# Fitting a minibinder to a bacterial globin domain

A lone tryptophan marks one end of the site studied here, on a bacterial globin family profile domain-containing protein. Beside it lies a cluster of phenylalanines, followed by a surface of serines, histidines and tyrosines.

Target sequence: MYRKKARAKSWDDKVRIVNDSFLRCINDKFFSRYFYKNLFFLKPNLEDYFKNTDMEHQEKAIMNGLKFLLGFLDGKDANSRSQIVRIAQTHGHLALNIHPHSYYYWIEAIVMTAKKCDPEWFDDLEYYWREVVSFPVSFIISNYYVKHPK

Starting binder, 63 residues: MTKLEKKIRKALENQEKNKDLSMEEQLEKYYKFFKKNGPLLLETEEDEKVYKKVAKELGIPLN

Co-folded model of the target and the binder:
Amino acid sequence: MYRKKARAKSWDDKVRIVNDSFLRCINDKFFSRYFYKNLFFLKPNLEDYFKNTDMEHQEKAIMNGLKFLLGFLDGKDANSRSQIVRIAQTHGHLALNIHPHSYYYWIEAIVMTAKKCDPEWFDDLEYYWREVVSFPVSFIISNYYVKHPK
Amino acid sequence: MTKLEKKIRKALENQEKNKDLSMEEQLEKYYKFFKKNGPLLLETEEDEKVYKKVAKELGIPLN
């Protein structure tokens, strides 16, 4: 699989590796439940955002959100690109106002959960997950104050 | 001044430069920024204060 040439993994390779890991993770039907447990363990104040929320709906939302983030990076899914744009437009200061530092904990919780759920986890996978997910997340952060046309 | 402040400034300047493009085109332009500069991630409320300060300095309307 990996050849011993002095060749760094390409972005496309990292995206594929993380998508394969995600597909293995979703075989664990408790993935989204573990995610929210990890998120609230890392930053308990975030639980207040969900106190009036149907958690079954939120568990589906995180699964769809990850599907769109990772599908976008695959480059073949125009719907995923449109959804990432929509997330950037809806999570900014004038809309849902999700504070930008909250995404740090979302990334860490996703990585913790993937590590728990992927039976083929290996040490470098942690860094591939962080790098791959940080691209769309940092785009969303960069749009926090940007006014978006409707 | 700080490493974070410089990265925030570069990221916001990139987004403001591209604001009239479609959001999908902005995302493609952001990929080039990301490859060169790494992700913009904020860890603390203090980091967010720096972010807000730079946004104001660049004239980005906050209302």
């Amino acid at each position: 699989m990996y050849r011993k040439k002095a060749r760094a993994k390409s972005w496309d390779d990292k995206v594929r590796i993380v998508n394969d890991s995600f597909l293995r993770c979703i075989n664990d039907k408790f993935f989204s439940r573990y995610f929210y447990k990890n998120l609230f363990f890392l930053k308990p104040n975030l639980e207040d955002y969900f106190k009036n929320t149907d958690m079954e709906h939120q568990e589906k939302a995180i699964m769809n959100g990850l599907k769109f983030l990772l599908g976008f990076l695959d480059g073949k899914d125009a719907n995923s690109r449109s959804q990432i744009v929509r997330i950037a437009q809806t999570h900014g200061h004038l809309a849902l106002n999700i504070h930008p530092h909250s995404y740090y904990y979302w990334i860490e919780a996703i990585v913790m959960t993937a590590k728990k759920c992927d039976p083929e986890w290996f040490d470098d996978l942690e860094y591939y997950w962080r790098e791959v997910v940080s691209f769309p997340v940092s785009f969303i952060i960069s749009n926090y104050y940007v006014k978006h046309p409707k | 001044m700080t490493k974070l402040e410089k990265k925030i400034r570069k990221a916001l300047e990139n987004q403001e430069k591209n604001k009239d493009l479609s959001m999908e085109e902005q995302l493609e332009k952001y990929y080039k920024f990301f490859k060169k500069n790494g992700p913009l991630l904020l860890e603390t409320e203090e980091d967010e204060k720096v972010y807000k300060k730079v946004a104001k300095e660049l004239g980005i309307p906050l209302n």

The binder's helix 2 covers the target's Trp11, Phe72, Phe135 and Phe139. A central loop crosses target Ile141, and helix 3 and the tail approach target His101 and Tyr145. All structures and effects here are computed rather than measured, and reflect how favorably a predicted interface is rated.

Each mutant is compared with the template, the best design so far. Mutated residues always belong to the binder, and the residues they contact belong to the target.

## Y30L

Tyr30, on helix 2, rests against Phe135 and Phe139 and hydrogen-bonds to Ser138 and Ser142. With leucine in its place, the modelled interaction gets weaker. Leu30 reaches only Phe139. This partly aromatic, partly polar patch probably suits tyrosine because it offers both a ring and a hydroxyl.

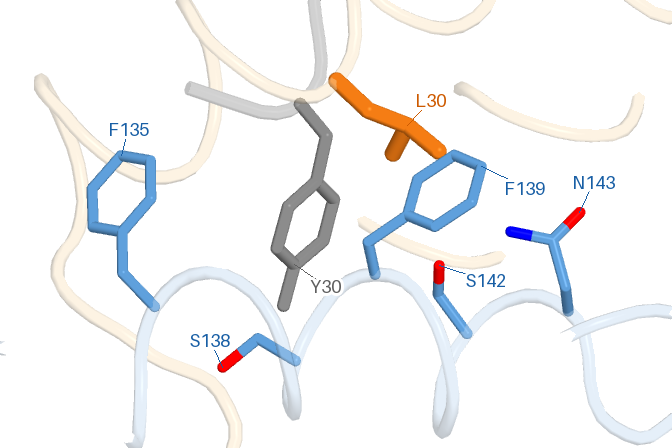
Y30L, with the old side chain in gray, the new one in orange, and target residues including Phe135, Ser138, Phe139 and Ser142 in blue. Dashes in these pictures mark polar contacts in a single prediction; a bond that most other predictions lack is treated as absent in the text.

## N63Y

Asn63, the binder's last residue, only grazes Leu94 and Lys147. Tyrosine here is predicted to boost binding. Tyr63 settles against both, while its backbone hydrogen-bonds to His93 and to the backbone of Tyr145. The larger side chain likely helps anchor the tail. N63Y enters the template.

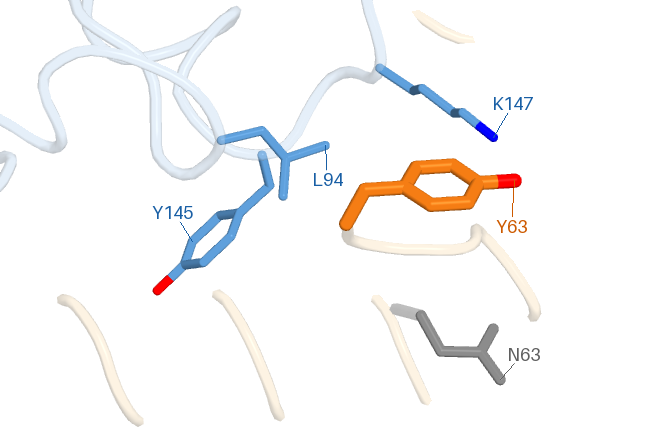
N63Y beside target Leu94, Tyr145 and Lys147, with the old binder laid onto the new pose.

## T44D

Thr44, in the central loop, makes marginal contact with His101. Aspartate leaves predicted binding essentially unchanged. Asp44 is just as peripheral, and the loss of a backbone bond between binder Leu42 and target His101 has no evident cost here. The template keeps threonine.

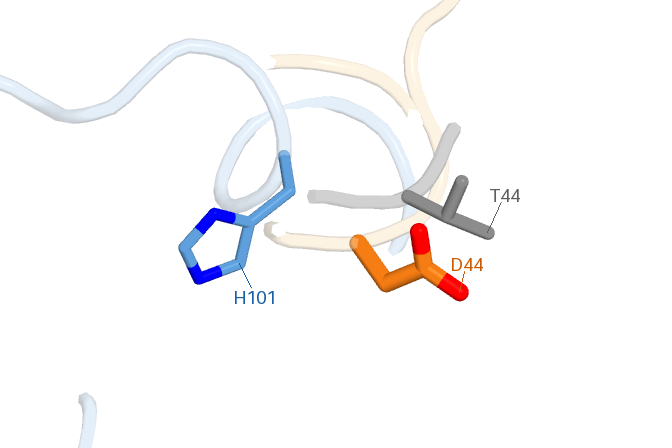
T44D beside target His101.

## L27D

Leu27, on helix 2, nestles among Phe72, Arg81, Ile84, Val85, Phe135 and Phe139. The predicted effect of aspartate is strongly negative. Asp27 forms a salt bridge with Arg81 but loses every other partner. An ion pair apparently cannot repay the cost of putting a charge in a largely hydrophobic pocket.

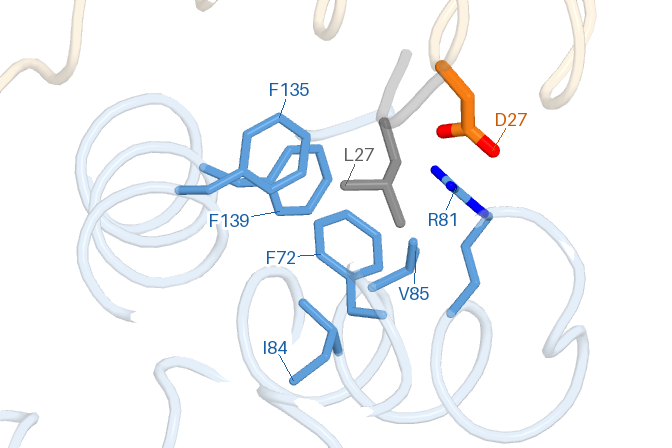
L27D among target Phe72, Arg81, Ile84, Phe135 and Phe139.

## L42P

Leu42, in the loop, touches Pro100 and Ile141 and pairs its backbone with that of His101. Proline makes the modelled interaction much weaker. Pro42 keeps the packing and a hydrogen bond to His101, but the backbone pairing disappears, as does that between binder Tyr63 and target Tyr145. Proline has no amide hydrogen to donate, which probably matters when no neighbor takes over its role.

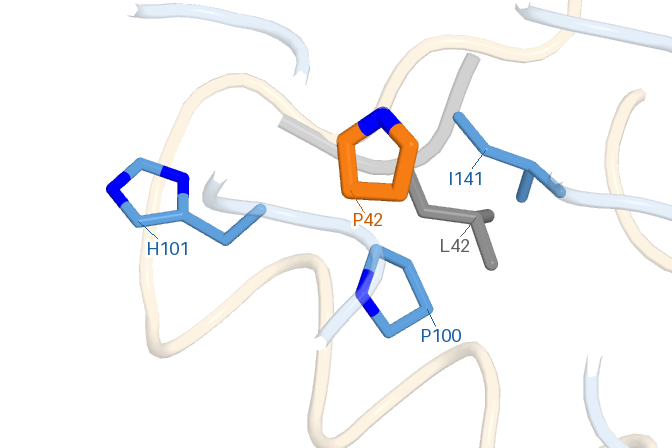
L42P beside target Pro100, His101 and Ile141.

## L27D/Y31F/F34I/E43Y

On helix 2, Leu27 fills the hydrophobic pocket, Tyr31 hydrogen-bonds to Trp11, and Phe34 lies against Trp11 and Phe135. In the loop, Glu43 touches Tyr104. Together, these mutations are predicted to diminish binding greatly. No reliable pose emerges, so new contacts cannot be assigned. L27D, damaging alone, is a likely contributor.

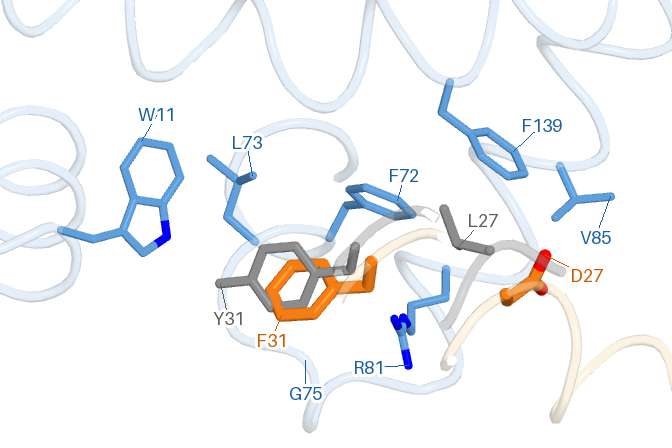
L27D and Y31F with target Trp11, Phe72, Leu73, Arg81 and Phe139.

## L41A

Leu41, in the loop, leans on Ser138. Trimming it to alanine has a positive predicted effect. Ala41 makes no consistent contact, but binder Leu40 gains a backbone hydrogen bond to Ser138 and packing against Ile141, and binder Tyr30 reaches Ser142. Removing bulk may let these residues settle closer. The template now carries L41A/N63Y.

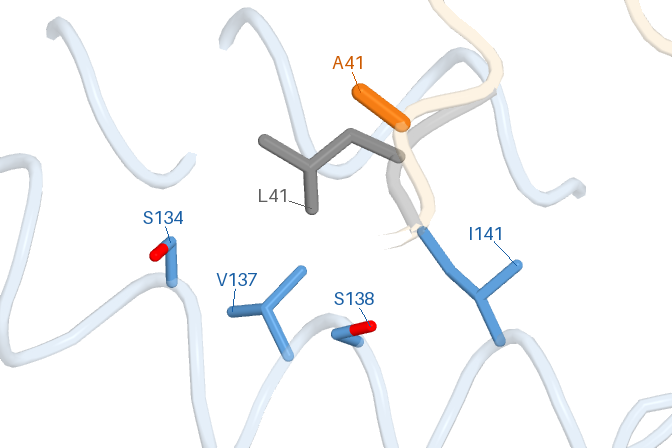
L41A near target Ser134, Val137, Ser138 and Ile141.

## L27V/E28Q/E43S/E48S

Leu27 occupies its pocket, while neighboring Glu28 touches Phe72 and forms a salt bridge with Arg81. Glu43 meets Tyr104, and Glu48, on helix 3, contacts Pro100 and hydrogen-bonds to His101. The modelled interaction becomes far weaker in this mutant, and the binder cannot be placed with confidence. Shorter side chains and lost charges may both contribute, but their effects cannot be separated.

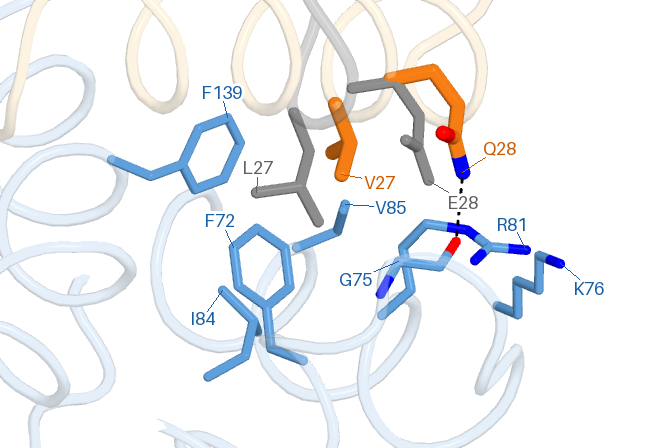
L27V and E28Q with target Phe72, Arg81, Ile84 and Phe139.

## L27F/K35E/E48D/L62I

Leu27 sits in the pocket and Glu48 holds His101, while Lys35 on helix 2 touches Trp11 and Leu62 in the tail touches Tyr145. The combined predicted effect is strongly negative, and the pose shifts. Phe27 keeps the phenylalanines but loses Arg81 and Ile84, Glu35 leaves Trp11, Asp48 bonds to His101 and Tyr145, and Ile62 stays on Tyr145. Binder Glu28 also loses its salt bridge, suggesting a poorly seated helix 2.

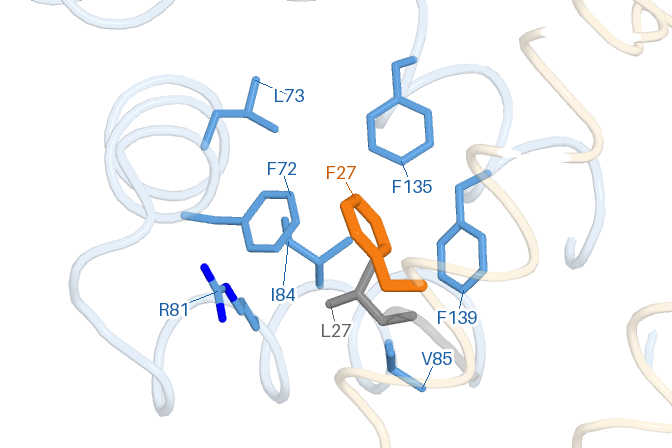
L27F among target Phe72, Arg81, Ile84, Phe135 and Phe139.

## T44D on the L41A/N63Y template

Thr44 still only brushes His101. This time, aspartate is predicted to diminish binding. Asp44 gains nothing, binder Leu42 again loses its backbone pairing with His101, and binder Tyr30 loses its hydrogen bond to Ser138. The residue's own contacts do not explain the different outcome, which may reflect how the loop sits after L41A.

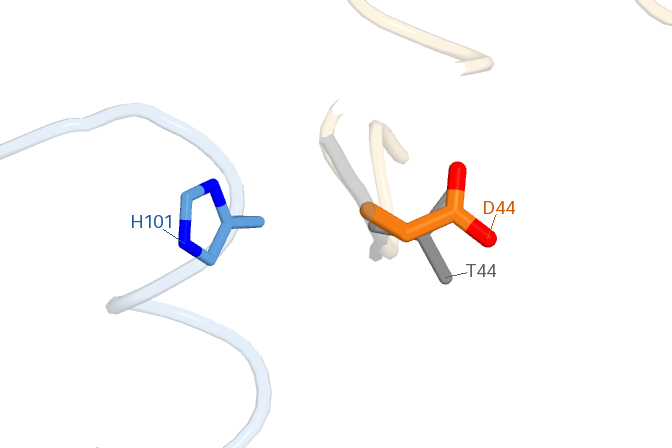
T44D next to target His101.

## L40S

Leu40, in the loop, lies against Ile141 and Ser142, with its backbone bonded to Ser138. Serine weakens the modelled interaction. Ser40 holds no steady contact, and binder Pro39 and Leu42 lose interactions too. The nonpolar side chain probably keeps the loop in position for its backbone bonds to form.

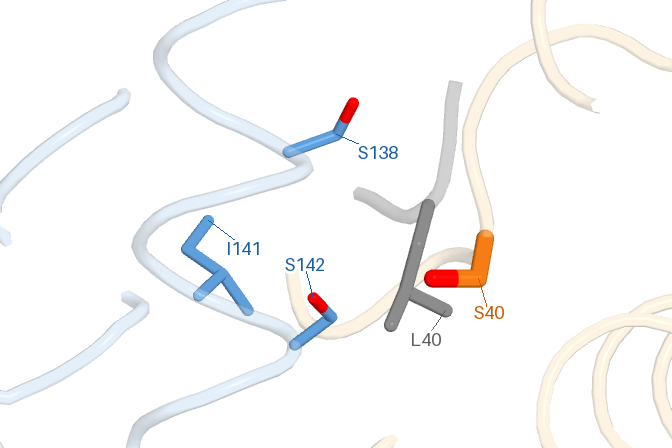
L40S beside target Ser138, Ile141 and Ser142.

## M23F/E28Y/P39L/E48D

Met23, on helix 2, contacts Val85, Phe139 and His148, and Pro39, in the loop, touches Ser134. Glu28 and Glu48 engage Arg81 and His101, respectively. Replacing all four is predicted to diminish binding sharply. Phe23 trades His148 for Ala88, Leu39 adds Ser138, Tyr28 disengages, and Asp48 gains Tyr145 but loses Pro100 and the His101 backbone. The lost glutamate contacts are plausible causes, though neither is isolated here.

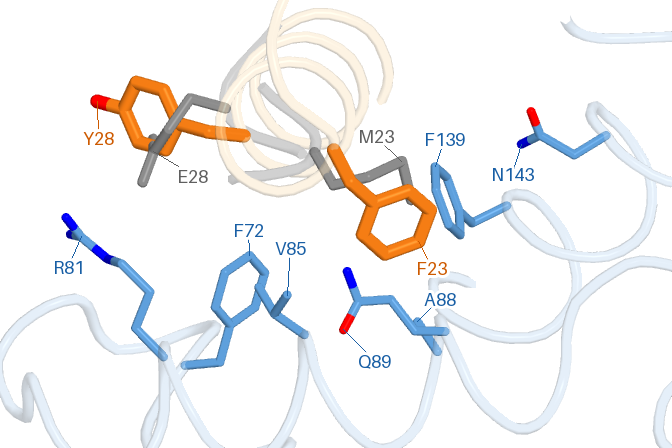
M23F and E28Y with target Phe72, Arg81, Val85, Ala88 and Phe139.

## E48I

Glu48 rests against Pro100 and His101, hydrogen-bonding to the histidine's side chain and backbone. With isoleucine, the modelled interaction gets much weaker. Ile48 touches only Tyr145. A hydrocarbon side chain cannot accept hydrogen bonds, so helix 3 likely loses a polar anchor.

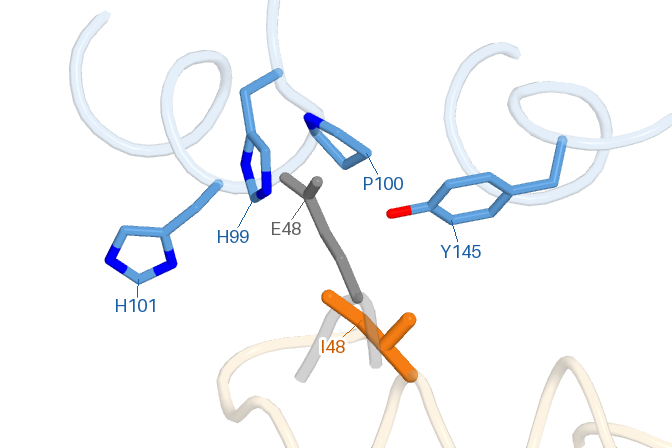
E48I near target His99, Pro100, His101 and Tyr145.

## F34H/E45N/Y51W/L62I

Phe34 contacts Trp11, Ser134 and Phe135. On helix 3, Glu45 touches His101 and Tyr51 touches Tyr145, which binder Leu62 also meets. This mutant has a large negative predicted effect. His34 loses Ser134 and Asn45 disengages, although Trp51 adds Ser142 and Val146 and Ile62 retains Tyr145. A more polar ring at 34 or crowding at 51 could be responsible, and binder Leu40 also loses its packing.

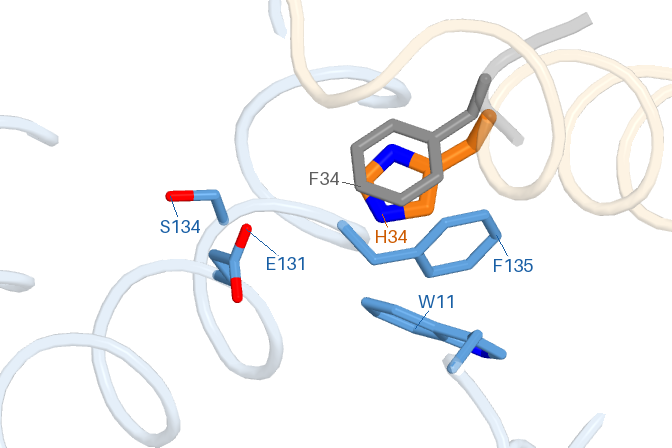
F34H beside target Trp11, Glu131, Ser134 and Phe135.

## E24Y/L27Y/F34W/E45S

Along helix 2, Glu24 touches Arg81, Leu27 fills the pocket and Phe34 adjoins Trp11, while on helix 3 Glu45 meets His101. The modelled interaction weakens when all four change. Tyr24 adds Ser82, Tyr27 loses Arg81, Trp34 exchanges Ser134 for Glu131, and Ser45 has no lasting partner. Binder Tyr31 also leaves Phe72 and Leu73, hinting that larger rings disturb the helix's fit.

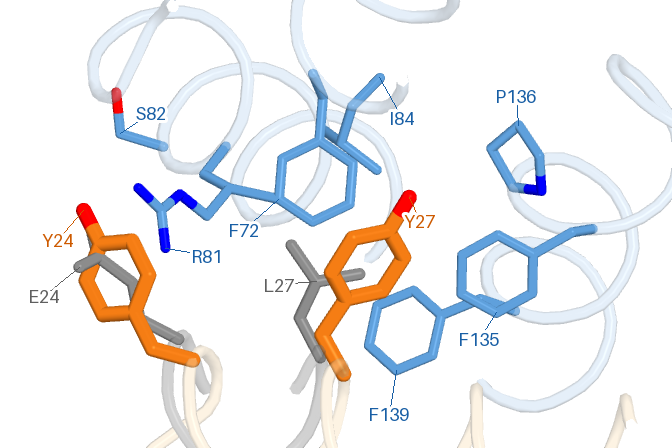
L27Y and E24Y with target Phe72, Arg81, Ser82, Ile84 and Phe139.

## A11S/L42P/E43Y/T44D

Binder Ala11, on helix 1, has no steady contact. In the loop, Leu42 touches Pro100 and Ile141 and pairs with the His101 backbone, Glu43 meets Tyr104, and Thr44 skims His101. The combination is predicted to boost binding.

Pro42 now lies against Tyr103, Tyr104 and Ile141, while Tyr43 takes over the leucine's former contacts, including the backbone pairing. Asp44 rests on His101, and Ser11 just grazes Ser142. The loop seems to slip by one residue, which would explain why proline is now tolerated, although no single mutation can be credited. All four enter the template.

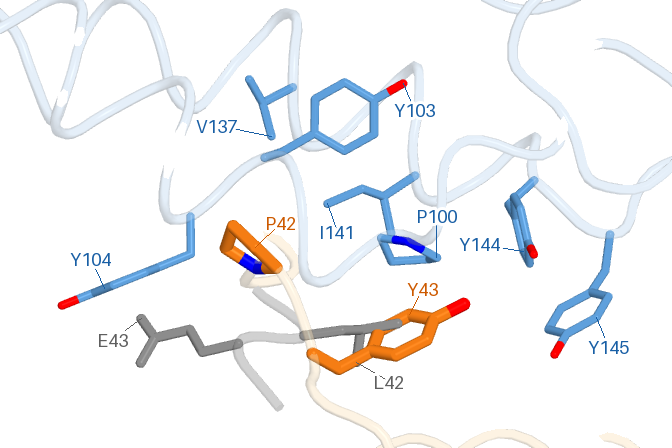
L42P and E43Y with target Pro100, Tyr103, Tyr104 and Ile141.

## E24K/E28F/P39N/E45D

In the new template, Glu24 touches Arg81 and Ser82, Glu28 pairs with Arg81, Pro39 meets Ser134, and Glu45 contacts His99. The predicted effect of replacing them is strongly negative. Lys24, Asn39 and Asp45 hydrogen-bond to Ser82, Ser138 and His101, respectively, but Phe28 disengages and binder Leu40 loses its hold. The new bonds apparently cannot offset the missing salt bridge and loop packing.

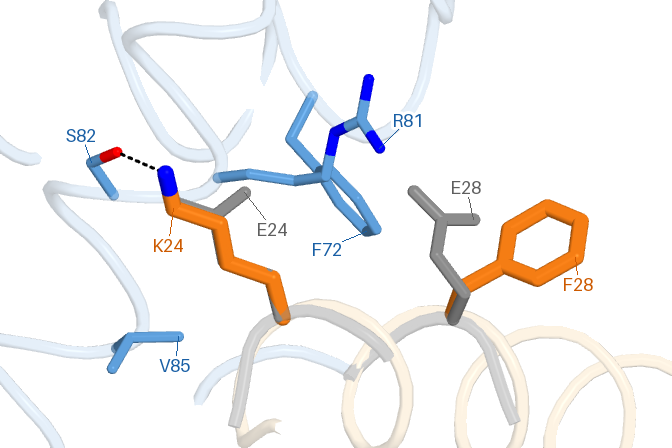
E24K and E28F with target Phe72, Arg81, Ser82 and Val85.

## E28W

Glu28 lies against Phe72 and forms the salt bridge with Arg81. Tryptophan makes the modelled interaction far weaker. Trp28 retains only Phe72, and binder Tyr30 loses its bond to Ser138. This single mutation suggests that complementing the arginine's charge matters more here than adding aromatic surface.

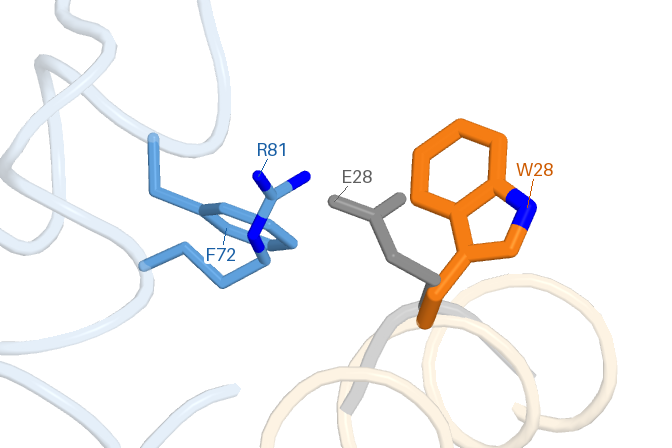
E28W beside target Phe72 and Arg81.

## L27Y

Leu27 contacts Phe72, Arg81, Ile84, Phe135 and Phe139. Tyrosine is predicted to diminish binding, so the template keeps leucine. Tyr27 has the same partners, and those contacts alone do not explain the result. Binder Glu24, Tyr31 and Phe34 each lose some packing, perhaps because the larger ring nudges helix 2.

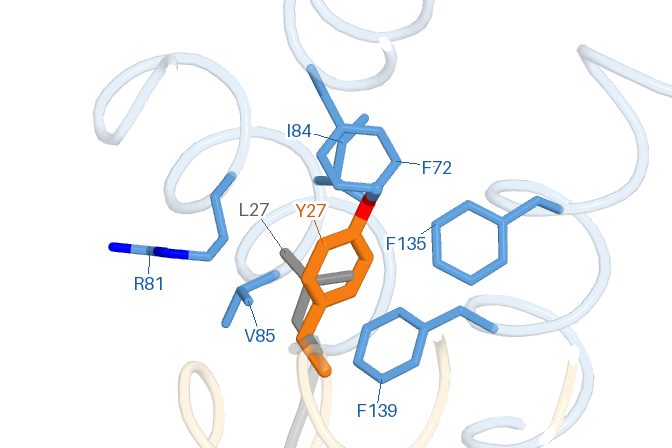
L27Y among target Phe72, Arg81, Ile84, Phe135 and Phe139.

## A11S/L41A/L42P/E43Y/T44D/N63Y

The best design overall carries these six mutations. Its modelled interaction is far stronger than that of the starting binder, and its interface is predicted with confidence.

Final sequence: MTKLEKKIRKSLENQEKNKDLSMEEQLEKYYKFFKKNGPLAPYDEEDEKVYKKVAKELGIPLY

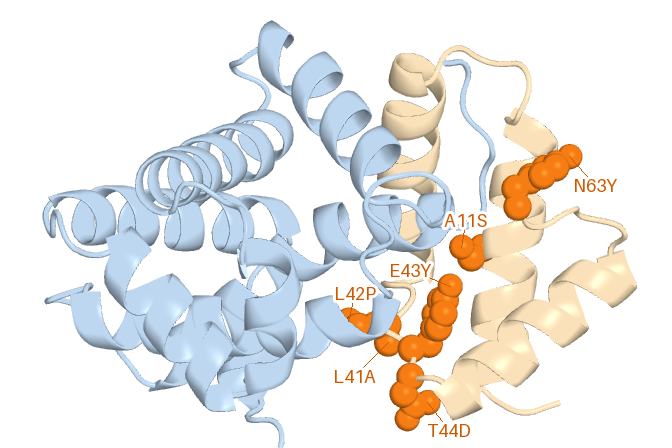
The final complex, with the target in pale blue, the binder in pale orange, and side chains that differ from the start as orange spheres.

## What this target wants from a binder

On binder helix 2, the predictions favor a medium-sized aliphatic residue, Leu27, in the phenylalanine-lined pocket, an acidic Glu28 opposite target Arg81, and the ring and hydroxyl of Tyr30 near target Phe139 and Ser138. Binder Tyr31 and Phe34 cover target Trp11, although neither is tested alone.

In the binder's loop, they favor a hydrophobic Leu40, a small Ala41 and backbone pairing with target His101, which Tyr43 supplies when Pro42 precedes it. Farther along, they favor a hydrogen-bonding Glu48 near target His99 and His101, and an aromatic Tyr63 against target Leu94 and Lys147.

The changes to avoid, according to these predictions, are a negative charge or a large ring at 27, an aromatic residue at 28, serine at 40, a nonpolar side chain at 48, and proline at 42 without accompanying changes in the loop.